# Mutating a nanobody against a DNA polymerase beta domain protein

The target is a DNA polymerase beta domain protein from Desulfurobacteriaceae.

Target sequence: MKGADVVRLLREKKDYLRREFGVKELLLFGSFARGDEGEESDVDLVVEFFPEYETFRNYMALKGYLEELLGRPLDLLVKGGIKRHFLTEIEKEALNV

Starting nanobody, numbered sequentially along the chain: QVQLVESGGGSVQAGGSLRLSCAASGTGFRLKAVGWFRQAPGKEREGVAALTAKYGSTYYADSVKGRFTVSLDNAKNTVYLQMNSLKPEDTALYYCAAIVRNLNTRTPSLSQWYWGQGTQVTVSA

Backbone model:
Amino acid sequence: MKGADVVRLLREKKDYLRREFGVKELLLFGSFARGDEGEESDVDLVVEFFPEYETFRNYMALKGYLEELLGRPLDLLVKGGIKRHFLTEIEKEALNV
Amino acid sequence: QVQLVESGGGSVQAGGSLRLSCAASGTGFRLKAVGWFRQAPGKEREGVAALTAKYGSTYYADSVKGRFTVSLDNAKNTVYLQMNSLKPEDTALYYCAAIVRNLNTRTPSLSQWYWGQGTQVTVSA
Repeated sequence: MKGADVVRLLREKKDYLRREFGVKELLLFGSFARGDEGEESDVDLVVEFFPEYETFRNYMALKGYLEELLGRPLDLLVKGGIKRHFLTEIEKEALNV
Repeated sequence: QVQLVESGGGSVQAGGSLRLSCAASGTGFRLKAVGWFRQAPGKEREGVAALTAKYGSTYYADSVKGRFTVSLDNAKNTVYLQMNSLKPEDTALYYCAAIVRNLNTRTPSLSQWYWGQGTQVTVSA
């Protein structure tokens, strides 16, 4: 599975993710965004929720759904929980979904 | 297999502080995420705080934001929950939970949750 495949799968579900999980923005970063992923690489995503959806229950539900959809381990980061300097580094390589 | 052992619970007056610890032991695993859950008598278990191991991203329930801090010592495989400005409604059995990846397999798999036995926190008015 390549980064382009991850982006395609997520884009196919974009409306569903927005309606069911309140996903405002979803970014792919890390090895899958850079194109240097291996068979053992985790998928790295940053999510921004609409405010009323930013809950622990919703985060866990989204993480579970996306791991099943992608069939790979997922590192799912919430935008508001990322230190500023690290978010800047992520945004330099991120692919918008 | 992974074992999670919580410690640091106890009784404290409102406004006080406690620090919970959860040691993850075992071999052949990598922590993906760790979190704290709690269950008060007569209520459903709820998530309190979580942290992703690789990037240190944190998440907190609205009821504890600004008062609780989750952190992870990767060298010790120990997650902490610093609880400040405690209120009687924080009284609960606190569980450590972890999502791990089994390093003994090369096939990608869905994450698996492991739970501790819990540590009691009691906050009196």

All structures and binding outcomes here are computed predictions, and none comes from an experiment.

## A50W

Q: What happens when A50W puts a tryptophan in CDR2?

A: Computed binding goes up sharply, and this becomes the working design. The starting nanobody has no reliable placement on the target, whereas Trp50 now rests against target Phe56, Tyr59 and Met60. Its broad ring probably covers this hydrophobic helix face as alanine's methyl group cannot.

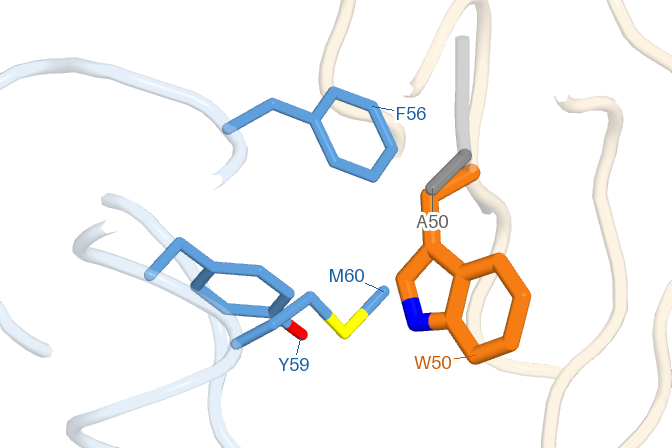
A50W, with the old side chain in gray, the new one in orange, and target Phe56, Tyr59 and Met60 in blue. Throughout, dashed lines are the polar contacts of just the one model drawn; only those that persist from model to model count as bonds in the text.

## K32R/T52V

Q: How does K32R/T52V, in CDR1 and CDR2, fare?

A: It scores above the working design, and both mutations carry forward. Arg32 keeps lysine's salt bridge to target Asp42, adds one to Asp75 and meets Pro73, though it lies near the target's positive Lys63. Val52 settles against target Asp75 and Leu77, on a strand that threonine only grazed. Either the charge pairing or the closer fit could be responsible.

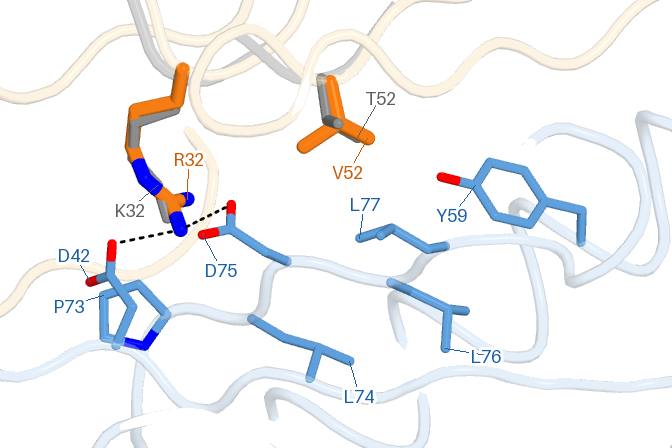
K32R/T52V beside target Asp42, Pro73, Asp75 and Leu77.

## V52P/T58P

Q: What do the CDR2 prolines of V52P/T58P do?

A: Computed binding goes down steeply. Pro52 keeps target Leu77 but loses Asp75. Pro58, lacking an amide hydrogen, gives up the backbone hydrogen bond with target Gly81, and binder Tyr59 loses its bond to the backbone of target Glu54. The rigid prolines may distort this stretch of CDR2.

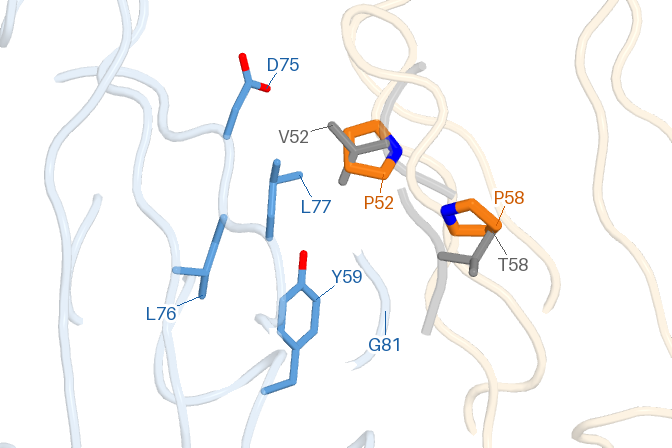
V52P/T58P with target Asp75, Leu77 and Gly81.

## R32D/S111Y

Q: Where does R32D/S111Y, a CDR1 charge reversal with a CDR3 aromatic, land?

A: It scores far below the working design. Asp32 trades the salt bridges to target Asp42 and Asp75 for one to Lys63, and sits near the negative Glu67 and Asp75. Tyr111 touches target Gly64, replacing serine's hydrogen bond to Glu67. The pose shifts, and Trp50 leaves target Tyr59 and Met60. Charge repulsion is a plausible cause, as is the added bulk.

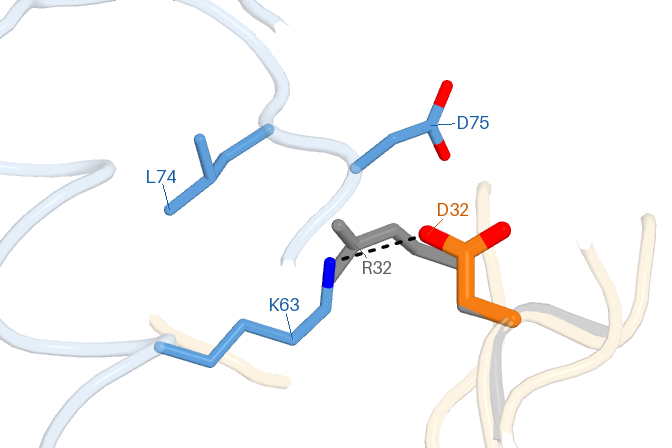
R32D near target Lys63, Leu74 and Asp75, with the old binder overlaid on the new pose.

## R106P

Q: How does computed binding respond to R106P in CDR3?

A: It holds about level, so Arg106 stays. Either residue merely brushes target Glu40. Binder Arg101 and Pro108 gain contacts with that glutamate, without evident benefit.

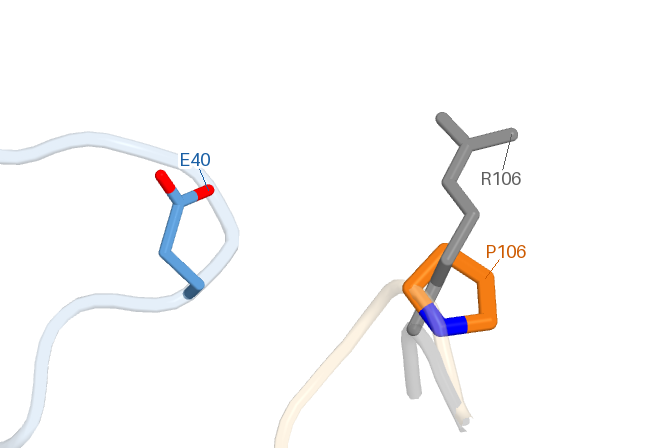
R106P beside target Glu40.

## T107K

Q: What comes of adding a positive charge to CDR3 with T107K?

A: The design scores about the same and is set aside. Neither threonine nor lysine makes lasting contact with the target, so the charge apparently finds no partner.

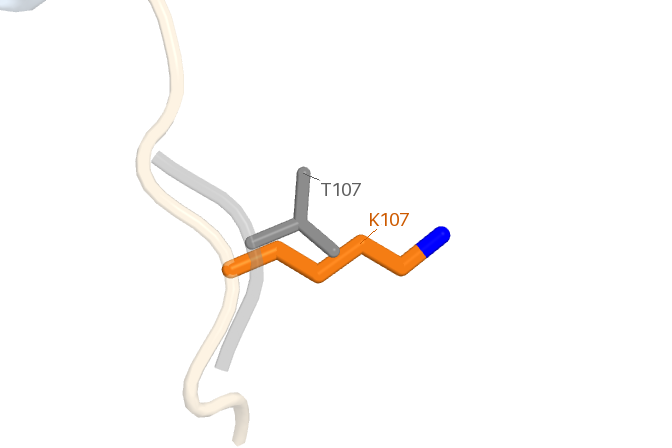
T107K, with no target residue near enough to draw.

## Y55I

Q: What if Y55I swaps a CDR2 ring for a branched side chain?

A: Computed binding goes down, and Tyr55 stays. Tyrosine lies against target Phe29, Asp44, Asp75, Leu77 and Phe86, and hydrogen-bonds to Asp44. Isoleucine reaches only target Leu77 and Ile82. This partly oily, partly acidic site seems to prefer a large ring with a polar tip.

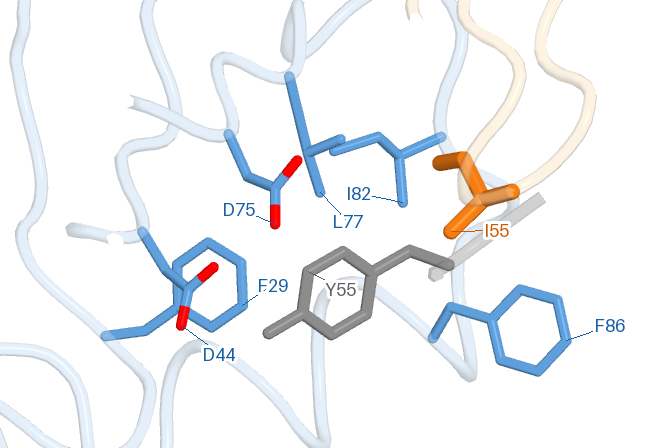
Y55I among target Phe29, Asp44, Asp75, Leu77, Ile82 and Phe86.

## R32Y/R101L

Q: What follows when R32Y/R101L replaces arginines in CDR1 and CDR3?

A: The design scores far below the working one. Tyr32 hydrogen-bonds to the backbone of target Leu74 and Asp75, and Leu101 meets target Pro73, but the arginines' salt bridges to target Asp42, Asp75 and Glu40 disappear. Trp50 also loses target Met60. Removing both positive charges beside an acidic surface is likely costly, even though binder Lys54 now pairs with target Asp75.

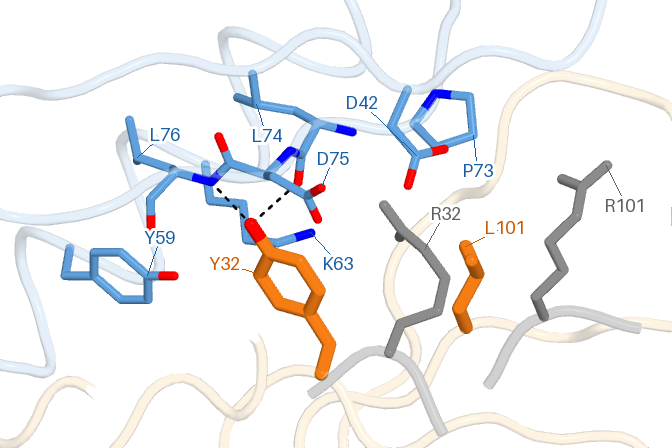
R32Y/R101L with target Asp42, Pro73, Leu74 and Asp75.

## Y55V/Y59H

Q: How does Y55V/Y59H, which changes two CDR2 tyrosines, compare?

A: Computed binding goes down a long way. Val55 retains only target Leu77 and Phe86. Binder Tyr59 had spanned target Glu54, Thr55, Phe56, Tyr59 and Val78, whereas His59 just touches Val78 and hydrogen-bonds to Glu54. The nanobody shifts, and Trp50 parts from target Met60. Reduced nonpolar contact at both positions may explain the drop.

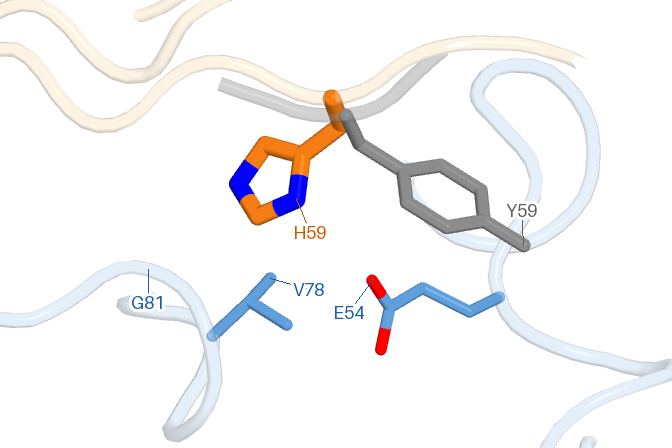
Y59H near target Glu54, Val78 and Gly81, with the old binder superposed on the new pose.

## T58S/Y59N/R101K/S111Q

Q: What about T58S/Y59N/R101K/S111Q, spread across CDR2 and CDR3?

A: This scores far below the working design. Ser58 and Gln111 preserve the hydrogen bonds to target Gly81 and Glu67. However, Asn59 keeps only target Val78, Lys101 loses the salt bridge to target Glu40, and Trp50 slips off target Met60. Positions 59 and 101 are the likelier causes, though neither is tested alone.

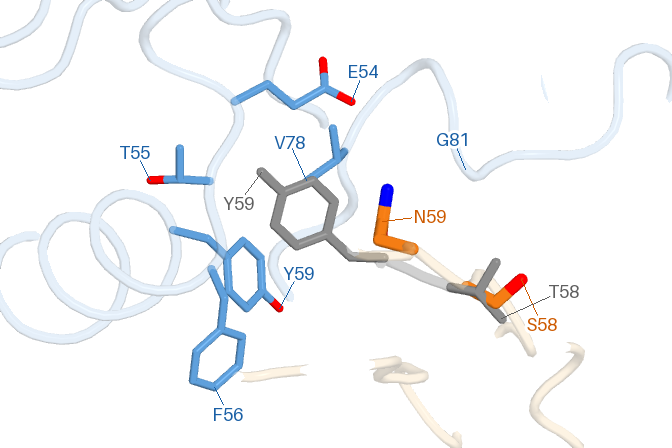
Y59N and T58S with target Glu54, Thr55, Phe56, Tyr59, Val78 and Gly81.

## Y59I/I99E/S109P/L110H

Q: What results from Y59I/I99E/S109P/L110H, again in CDR2 and CDR3?

A: Computed binding goes up, and all four mutations join the working design. Ile59 gives up tyrosine's hydrogen bonds but, unlike histidine or asparagine, stays against target Phe56 and Tyr59 as well as Val78. Glu99 forms a salt bridge with target Lys63, which isoleucine scarcely reached, despite the nearby negative Glu67. Pro109 fits against target Pro73 more closely than serine did.

There are losses too: His110 lacks leucine's contact with target Glu67, Arg32 releases target Asp75, and Val52 leaves target Leu77. The gains presumably outweigh them, but no single mutation can take the credit.

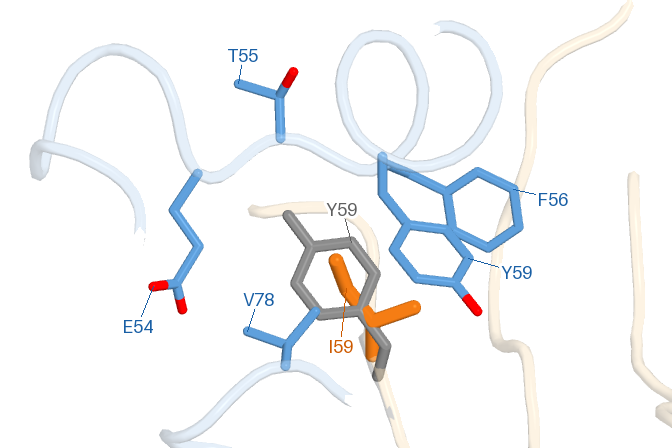
Y59I beside target Glu54, Thr55, Phe56, Tyr59 and Val78.

## R30L/T58N/R106P/P109I

Q: How does R30L/T58N/R106P/P109I, touching all three CDRs, turn out?

A: It scores below the working design and is dropped. Leu30 and Pro106 lose faint contacts with target Asp42 and Glu40, and Ile109 only skims target Arg72 and Pro73. Asn58 keeps the backbone bond to target Gly81. A looser fit or less positive charge may matter, but Arg32 regains target Asp75, so the contacts give no clear explanation.

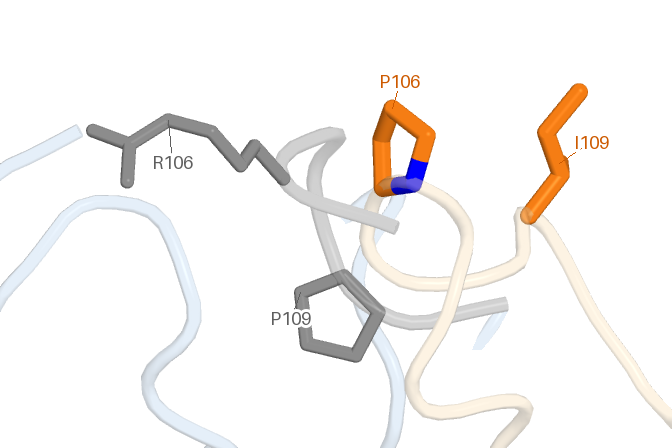
P109I and R106P, with the old binder overlaid on the new pose and no target residue close enough to show.

## P108L

Q: What is the effect of P108L in CDR3?

A: Computed binding is essentially unchanged, and Pro108 stays. Proline only grazes target Glu39 and leucine makes no persistent contact, so there is probably little to lose.

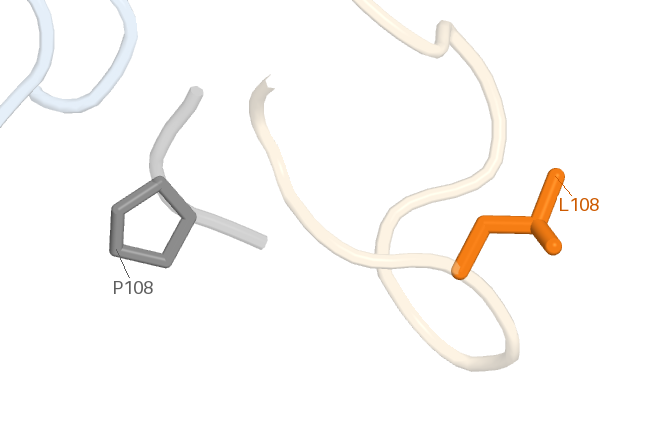
P108L, with the old binder superposed on the new pose and no target residue within drawing range.

## R32G/T58V/I59V/T105S

Q: Where does R32G/T58V/I59V/T105S, with mutations in every CDR, land?

A: It scores about level with the working design, which is retained. Gly32 loses the salt bridge to target Asp42, Val58 the bond to target Gly81, and Ser105 a faint touch on target Glu40. Val59 keeps isoleucine's hydrophobic partners. Meanwhile, binder Arg101 moves from target Glu40 to Pro73, Leu74 and Asp75, perhaps making up for the missing Arg32.

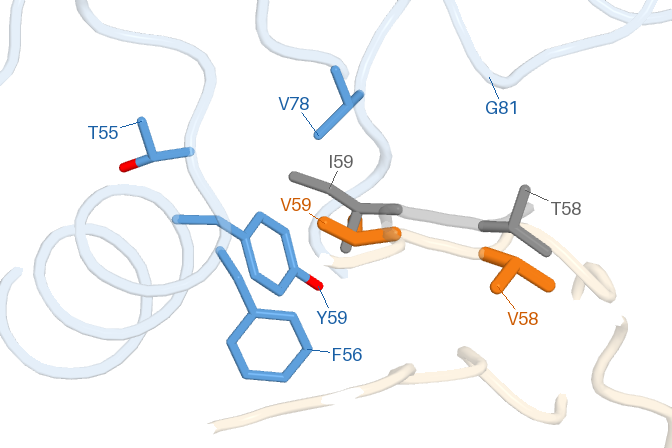
I59V and T58V with target Thr55, Phe56, Tyr59, Val78 and Gly81.

## T107S

Q: What happens when T107S removes a methyl group from CDR3?

A: Computed binding stays about where it was, and Thr107 remains. Serine, like threonine and lysine here, has no stable partner on the target.

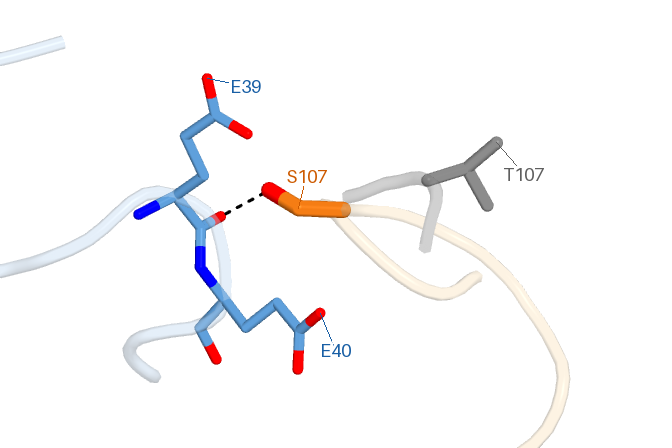
T107S with target Glu39 and Glu40.

## P109F

Q: How does the design fare with a CDR3 phenylalanine, P109F?

A: It scores roughly the same and is not kept. Phe109 maintains contact with target Pro73 and adds Arg72, while binder Pro108 meets target Glu40. The contacts do not explain why this extra surface brings no gain.

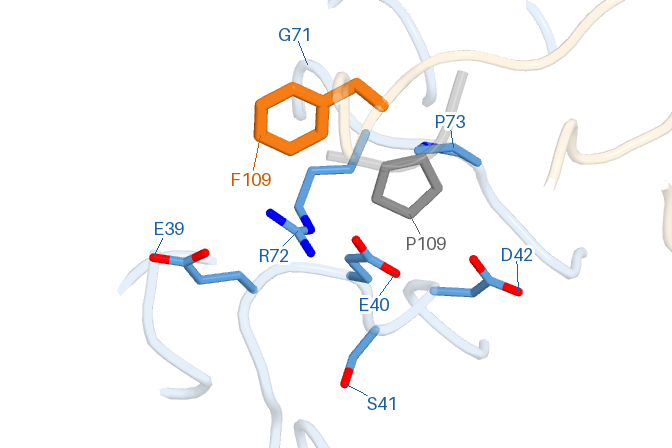
P109F near target Glu40, Arg72 and Pro73.

## What this target wants from a binder

The best design carries K32R/A50W/T52V/Y59I/I99E/S109P/L110H. It scores far above the start, and its interface is confidently predicted.

Final sequence: QVQLVESGGGSVQAGGSLRLSCAASGTGFRLRAVGWFRQAPGKEREGVAWLVAKYGSTIYADSVKGRFTVSLDNAKNTVYLQMNSLKPEDTALYYCAAEVRNLNTRTPPHSQWYWGQGTQVTVSA

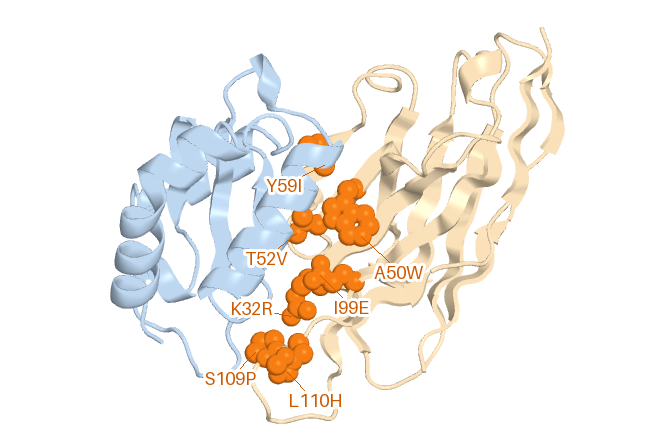
The whole final complex, with the target in pale blue, the binder in pale orange and side chains that differ from the start as orange spheres.

The predictions favor hydrophobic cover for the target's Phe56, Tyr59 and Met60. Binder Trp50 supplies it, joined by Phe37, Ile59 and Trp113. At binder position 59, isoleucine, valine and tyrosine all maintain that contact. Position 55 favors tyrosine, which reaches both the target's nonpolar side chains and its Asp44. Compact binder residues, Val52, Ser57 and Pro109, meet target Asp75, Leu77 and Pro73 respectively.

Around this core, the predictions favor complementary charges: binder Arg32 and Arg101 toward target Asp42 and Glu40, and binder Glu99 toward target Lys63. That evidence comes from combined mutations, and one design loses both Arg32 and the backbone bond at position 58 without a clear cost. Binder positions 106 to 109 tolerate the single mutations tried.

The lower-scoring designs argue against smaller aliphatic residues at binder position 55 and, less directly, against histidine or asparagine at 59, an acid at 32, paired prolines at 52 and 58, and removing Arg32 and Arg101 together.